The target is an addiction module antidote protein from Cysteiniphilum, or possibly one domain of it. The site is a helical surface where acidic side chains lie among hydrophobic ones, and the binder is a nanobody of 124 residues.

Target sequence: MNKNIEQNTTDYHAHLIQSLHDKEEAVAYLEVALEEYENDGDSQAFMLALKNIVEAQGGVGSLSKKTGLDRAHLYRVLSSKGNPRFITLGNILKALGFKLSVNSV

Starting nanobody: QVQLQESGGGLVQAGDSLRLSCAASGRTPSIYAVGWFRQAPGKEREFVAGIYWVRGRTHYADFVKGRFTISRDNVKNTVYLQMNSLKPEDTAVYYCAAKELPIRITLVEAYDYWGQGTQVTVSS

All structures and binding outcomes here are computed predictions, and none comes from an assay. Residues are numbered sequentially along each chain, not by an antibody scheme. Each trial makes substitutions in the reference, the best binder so far, which at first is the starting nanobody.

## Trial 1

R57K changes a CDR2 arginine that rests on the target's Val27 and forms a salt bridge with its Glu31. L101R changes a CDR3 leucine lying against target Tyr12. Does the variant retain less predicted affinity than the reference?

Yes, far less. It cannot be placed reliably on the target, so its contacts are unknown. Lysine keeps the charge but bonds differently, and arginine may be too polar for the leucine's spot. The reference stands.

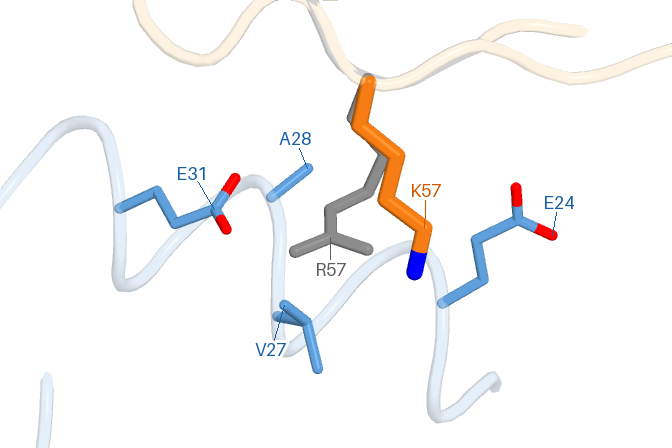
R57K, laid onto the earlier pose near target Val27 and Glu31, with the old side chain gray, the new one orange and target residues blue. Dashes in these pictures mark polar contacts in a single prediction; a bond that most other predictions lack is treated as absent in the text.

## Trial 2

R55N and R57Y replace the CDR2 arginines that contact target Glu31. R104Y replaces one in CDR3 that only grazes target Ser19 and Glu25. Is the combination harmful or helpful?

Very harmful, by the prediction, and no trustworthy pose emerges. Removing three positive charges at once plausibly weakens attraction to an acidic surface, though no single arginine is shown to be essential.

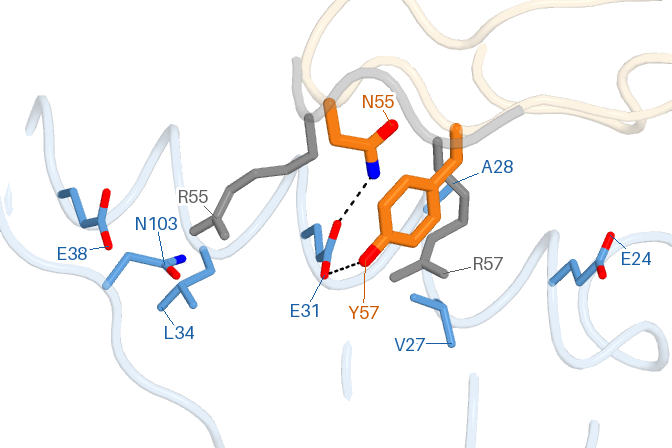
R55N and R57Y beside target Glu24, Val27, Ala28 and Glu31.

## Trial 3

Y32K alters a CDR1 tyrosine touching target Val32. Y52R alters a CDR2 tyrosine that covers target Ala28 and hydrogen-bonds to Glu25, and I103V shortens a CDR3 side chain lying on target Tyr12 and His15. Would you keep this variant or drop it?

Drop it; predicted binding suffers badly, and its position on the target is uncertain. The acidic site might seem to invite positive charges, but these replace rings that cover nonpolar residues, which may be a poor trade.

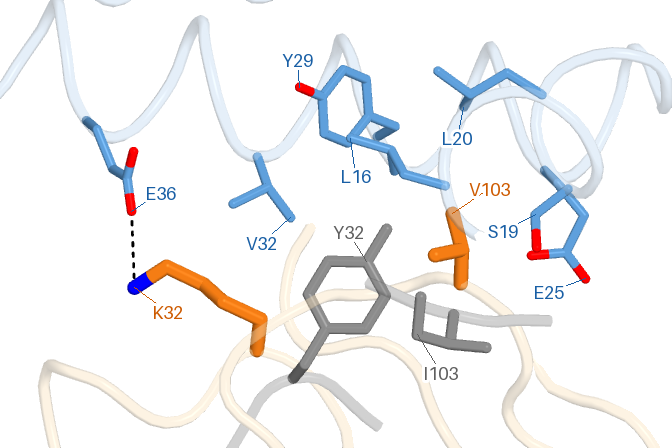
I103V and Y32K near target Leu16, Ser19, Tyr29 and Val32.

## Trial 4

Y32F removes a hydroxyl from the ring on target Val32, and V54I enlarges a CDR2 residue touching target Val32 and Glu35. I103S changes the isoleucine against target Tyr12 and His15. Does this variant hold less affinity than the reference?

Yes, it is predicted to hold far less, with no dependable pose. Serine gives up much nonpolar surface and is the most drastic change, but the two subtler ones cannot be cleared.

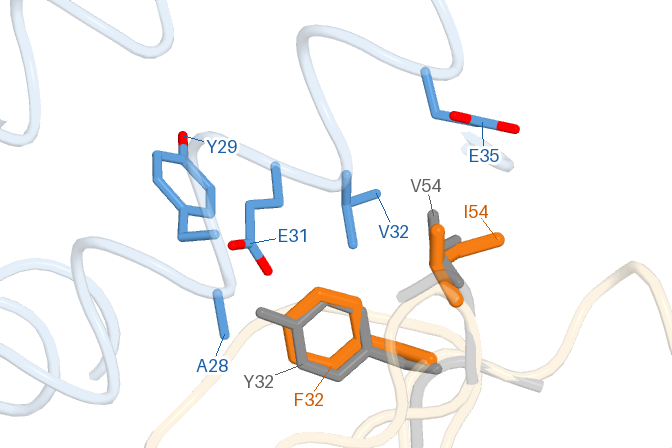
Y32F and V54I beside target Tyr29, Glu31, Val32 and Glu35.

## Trial 5

R57K again replaces the arginine on target Val27 and Glu31. With it come T58H, at a CDR2 residue that just brushes target Glu24, and A110G, at a CDR3 residue with no lasting target contact. Do they harm or help?

They are predicted to harm greatly, and the binding geometry is unresolved. Both variants with Lys57 fare poorly, which casts suspicion on it, though glycine could also loosen CDR3.

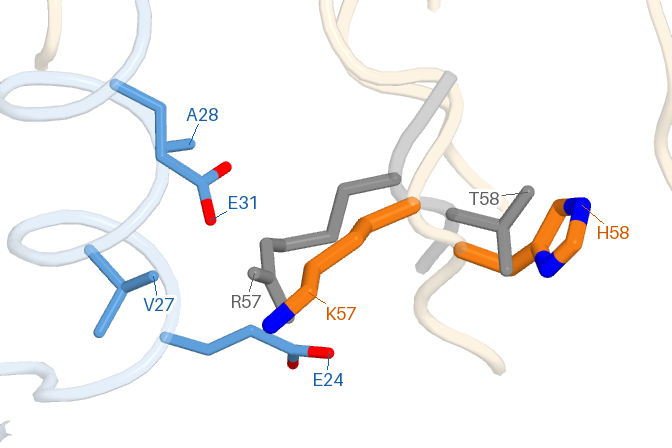
R57K and T58H near target Glu24, Val27 and Glu31.

## Trial 6

Y32P replaces the tyrosine on target Val32, and L101M the leucine on target Tyr12. E100R reverses a CDR3 charge that has no regular partner on the target. Would you keep the variant?

Drop it; computed binding falls sharply, and no pose is convincing. Proline restricts the backbone and could distort CDR1, while methionine is more flexible than leucine. Without contacts to inspect, these remain guesses.

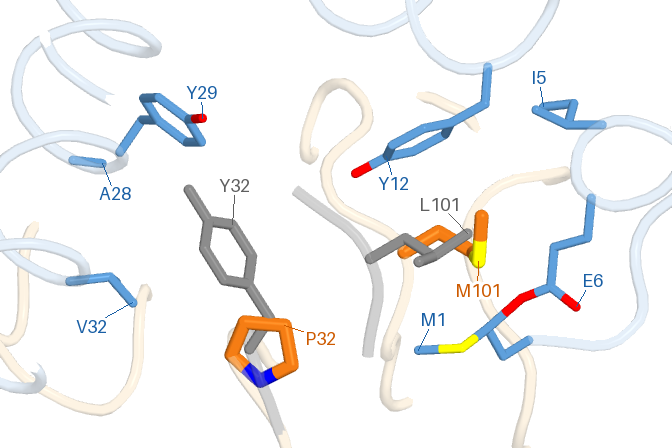
Y32P and L101M, laid onto the earlier pose near target Tyr12, Tyr29 and Val32.

## Trial 7

Y32L replaces the ring on target Val32, and I103Y the isoleucine on target Tyr12 and His15. T106D adds a negative charge to CDR3 where there is no consistent target contact. Does the variant retain less affinity than the reference?

No, it is predicted to hold more, and it becomes the reference. The pose shifts. Binder Leu32 still touches Val32, while Tyr103 lies against target His15 and Ser19 and hydrogen-bonds to the histidine's side chain and backbone. Asp106 stays out of contact.

Elsewhere, binder Ser30 gains a hydrogen bond to target Glu36, Tyr52 settles against target Glu24 and Glu25, and Arg57 leaves target Val27. The benefit may come from this broader reseating as much as from any one side chain.

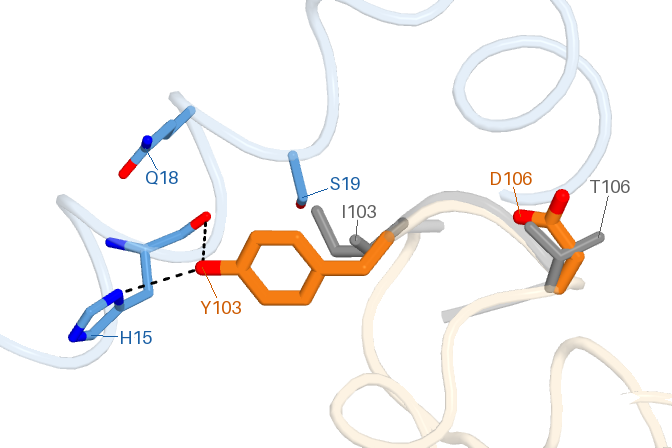
I103Y and T106D near target His15, Gln18 and Ser19, with the old binder laid onto the new pose.

## Trial 8

R57N replaces an arginine that now forms salt bridges with target Glu24 and Glu31. E100L removes the CDR3 glutamate that has no steady target partner. Is the pair harmful or helpful?

Helpful, according to the prediction, and both are carried forward. Binder Asn57 hydrogen-bonds to Glu24, and Leu100 makes no lasting contact. Binder Leu32 adds contacts with target Ala28 and Tyr29, and Pro102 gains a backbone hydrogen bond to target Ser19. Meanwhile, binder Val54 leaves target Val32 and Glu35, and Leu101 leaves target Leu16.

The salt bridges at 57 are evidently dispensable in this setting. Losing an acid at 100 may also ease repulsion from the target, but the two effects cannot be separated.

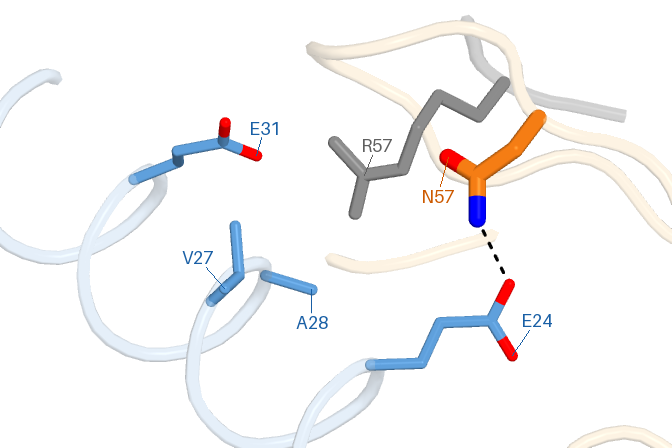
R57N beside target Glu24, Val27 and Glu31.

## Trial 9

L32Y restores tyrosine where leucine touches target Ala28, Tyr29 and Val32. V54S changes the valine now against target Glu31, and N57R restores arginine where asparagine bonds to target Glu24. Would you keep this variant or drop it?

Drop it; predicted binding is far weaker. Yet the pose shifts and new bonds appear. Binder Tyr32 bonds to the backbone of target Tyr29, Ser54 to target Glu35 and the Glu31 backbone, and Arg57 pairs with Glu31 again.

In exchange, binder Arg55 trades its Glu31 salt bridge for one with target Glu38, Ser30 loses target Glu36, and Tyr52 loses Glu24. The larger side chains may displace the binder from a better seat, a cost that new hydrogen bonds need not repay.

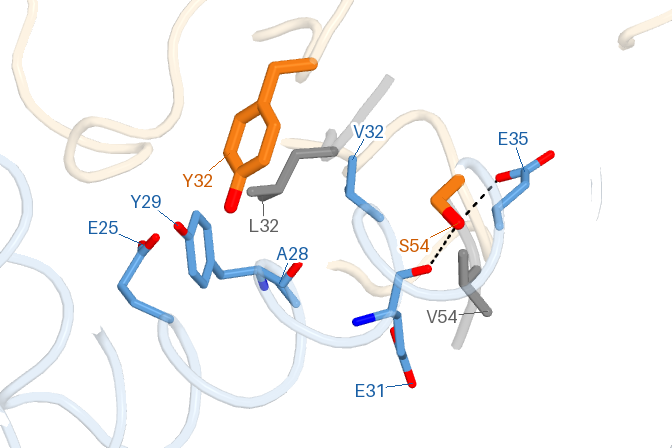
L32Y and V54S near target Tyr29, Glu31, Val32 and Glu35.

## Trial 10

P29S replaces a CDR1 proline that only skims target Val32, Glu35, Glu36 and Asn39. V54R replaces the valine on target Glu31, and I105L changes a CDR3 residue now in faint contact with target Glu25. Does the variant retain less affinity than the reference?

No, its predicted affinity is higher, and it becomes the reference. Binder Ser29 rests on Glu35 and hydrogen-bonds to Glu36 and Asn39. Arg54 stretches across target Glu31, Val32 and Glu35, forming a salt bridge with the last. Leu105 has no regular contact, and binder Arg27 gains a salt bridge to Glu36.

A hydroxyl and a long, positive side chain both suit this acidic stretch, so they probably share the credit.

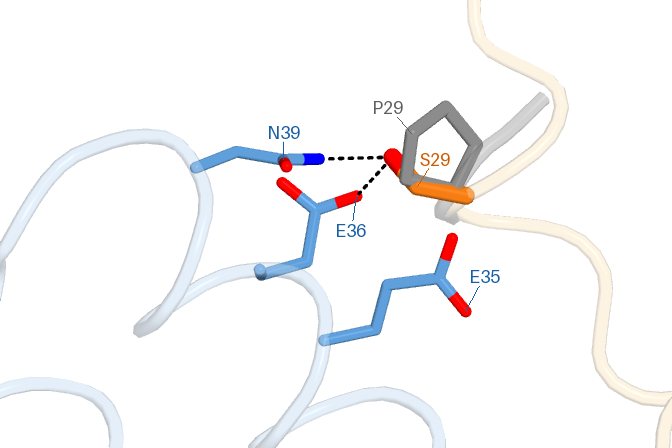
P29S beside target Glu35, Glu36 and Asn39.

## Trial 11

R54V removes the arginine spanning target Glu31, Val32 and Glu35. H59K replaces a CDR2 histidine that lies against target Glu24 and hydrogen-bonds to it. Harmful or helpful?

Strongly harmful, as modelled. Binder Lys59 forms a salt bridge with Glu24, but Val54 reaches only Glu31, and binder Ser29 loses its contact with Glu35. The loss likely reflects arginine's reach and charge at 54, although lysine may also fit less well than histidine.

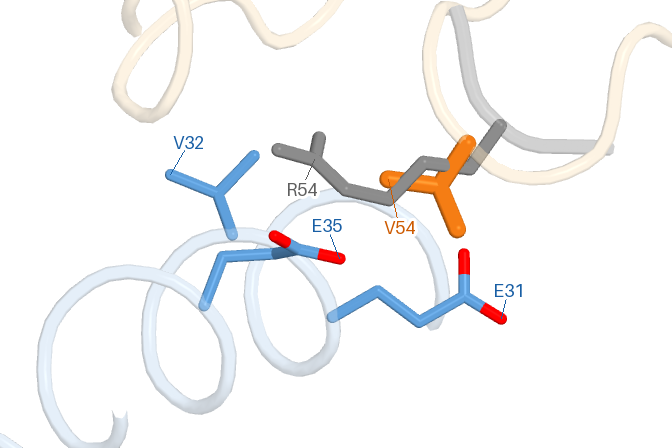
R54V beside target Glu31, Val32 and Glu35.

## Trial 12

R27E reverses a CDR1 charge paired with target Glu36 and Asp40. S29D changes the serine that touches target Glu35 and bonds to Glu36 and Asn39, and L101F enlarges the leucine on target Tyr12. Would you keep these substitutions?

Drop them; binding is expected to suffer greatly. Binder Glu27 loses both salt bridges. Asp29 keeps the bond to Asn39 but loses Glu36 and sits close to the like charge of Glu35. Phe101 hardly meets Tyr12, and binder Leu32 loses target Tyr29. Repulsion between acids is the likeliest main cause.

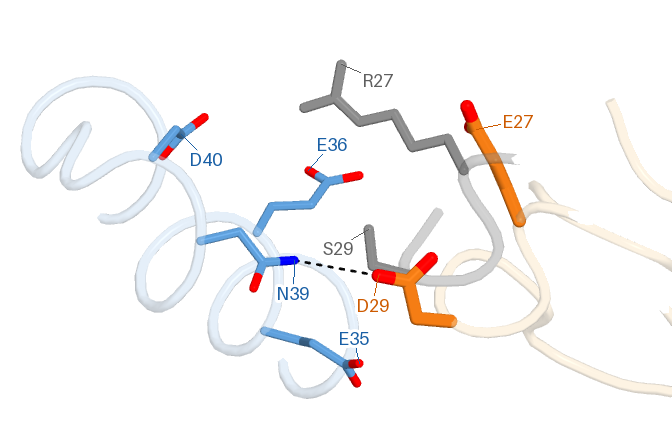
S29D and R27E near target Glu35, Glu36, Asn39 and Asp40.

## Trial 13

L32I reshapes the leucine on target Ala28 and Tyr29, and R54T shortens the arginine that reaches target Glu35. Y103S changes a tyrosine whose steady contact in this reference is a backbone hydrogen bond to target Glu25. Does the variant retain less affinity?

Yes, much less is predicted. Binder Ile32 touches only Ala28, Thr54 touches only target Glu31, and Arg27 loses its salt bridge to target Glu36. Ser103 keeps the backbone bond. The visible losses therefore point to binder positions 32 and 54, where branching close to the backbone may leave the side chains short of their partners.

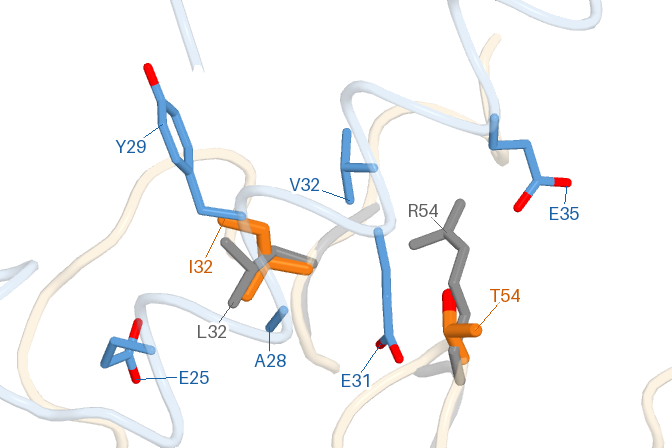
L32I and R54T near target Ala28, Tyr29, Glu31 and Glu35.

## Trial 14

Y52A removes the ring that covers target Glu24, Glu25 and Ala28 and bonds to Glu25. R55I replaces an arginine that lies on target Val27 and pairs with Glu31. Y103S again changes the residue whose backbone bonds to Glu25. Is the set harmful or helpful?

The prediction is that it does great harm, and no credible pose results. Alanine probably leaves a gap in the middle of the interface, and isoleucine cannot form a salt bridge.

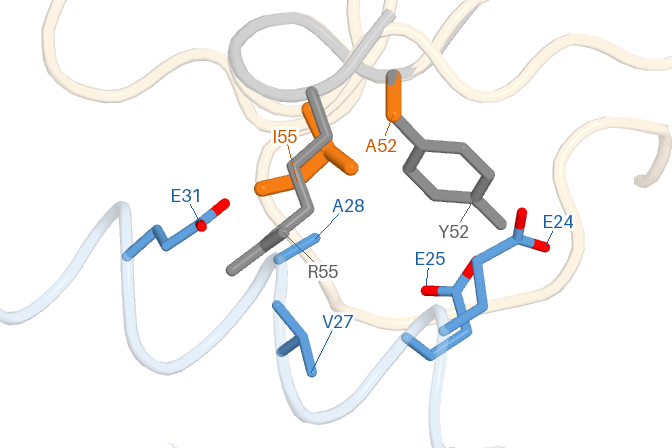
R55I and Y52A, laid onto the earlier pose near target Glu24, Glu25, Ala28 and Glu31.

## Trial 15

S29E replaces the serine beside target Glu35, Glu36 and Asn39. L32F replaces the leucine on target Ala28 and Tyr29, and L101K the leucine on target Tyr12. Would you keep the variant or drop it?

Drop it; modelled binding is far poorer, and its placement is doubtful. Glutamate would face other acids, phenylalanine may crowd its neighbours, and lysine brings charge to a nonpolar contact. Any of these could be responsible.

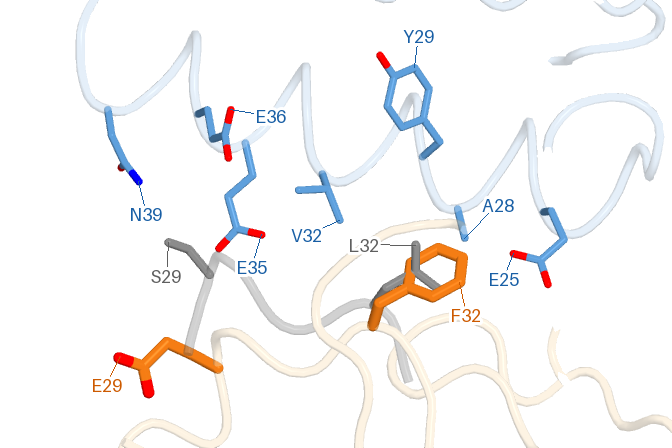
L32F and S29E near target Ala28, Tyr29, Glu35 and Glu36.

## Trial 16

S30T adds a methyl group to a CDR1 residue whose backbone bonds to target Glu36. L32Y puts tyrosine in place of the leucine on target Ala28 and Tyr29. Does this variant retain less affinity than the reference?

Yes, far less by the prediction, and it has no reliable pose. Both returns to Tyr32 accompany large losses, suggesting that the ring fits this arrangement poorly, though threonine may contribute.

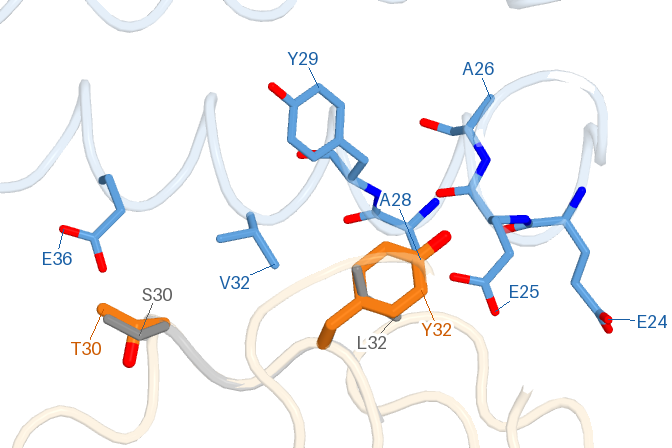
L32Y and S30T, laid onto the earlier pose near target Ala28, Tyr29, Val32 and Glu36.

## What the target wants

The best design is the reference from trial 10, carrying P29S, Y32L, V54R, R57N, E100L, I103Y, I105L and T106D. It is predicted to bind far better than the starting nanobody, and its interface is modelled with confidence.

Final nanobody: QVQLQESGGGLVQAGDSLRLSCAASGRTSSILAVGWFRQAPGKEREFVAGIYWRRGNTHYADFVKGRFTISRDNVKNTVYLQMNSLKPEDTAVYYCAAKLLPYRLDLVEAYDYWGQGTQVTVSS

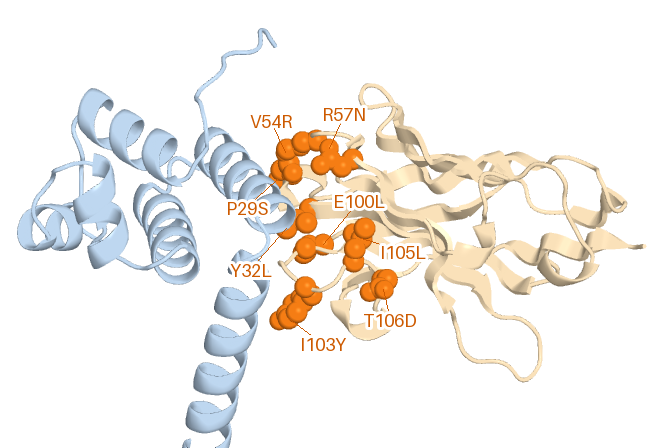
The final complex, with the target pale blue, the binder pale orange and side chains that differ from the start as orange spheres.

The predictions favor positive charges that reach the target's acids: binder Arg27 to Glu36 and Asp40, Arg54 to Glu35, Arg55 to Glu31, and Lys99 to Glu25. Polar groups complete this network. Binder Ser29 bonds to target Glu36 and Asn39, Asn57 and His59 bond to target Glu24, and the backbones of Ser30 and Tyr103 bond to target Glu36 and Glu25, respectively.

Nonpolar patches appear to need a close fit. The favored binder residues are Leu32 on target Ala28 and Tyr29, Tyr52 over target Ala28 with a hydrogen bond to Glu25, Leu101 on target Tyr12, and Pro102 against target Leu16, Leu20 and Tyr29.

In the binder, the predictions argue against acids at 27 and 29, short side chains at 54, rings or charges at 32, and replacing Tyr52 or Leu101. Positive charge seems useful where it meets an acid without disturbing the fit, and an extra salt bridge alone is no guarantee. Since every trial combines substitutions, these preferences are inferences, firmest where the modelled contacts support them.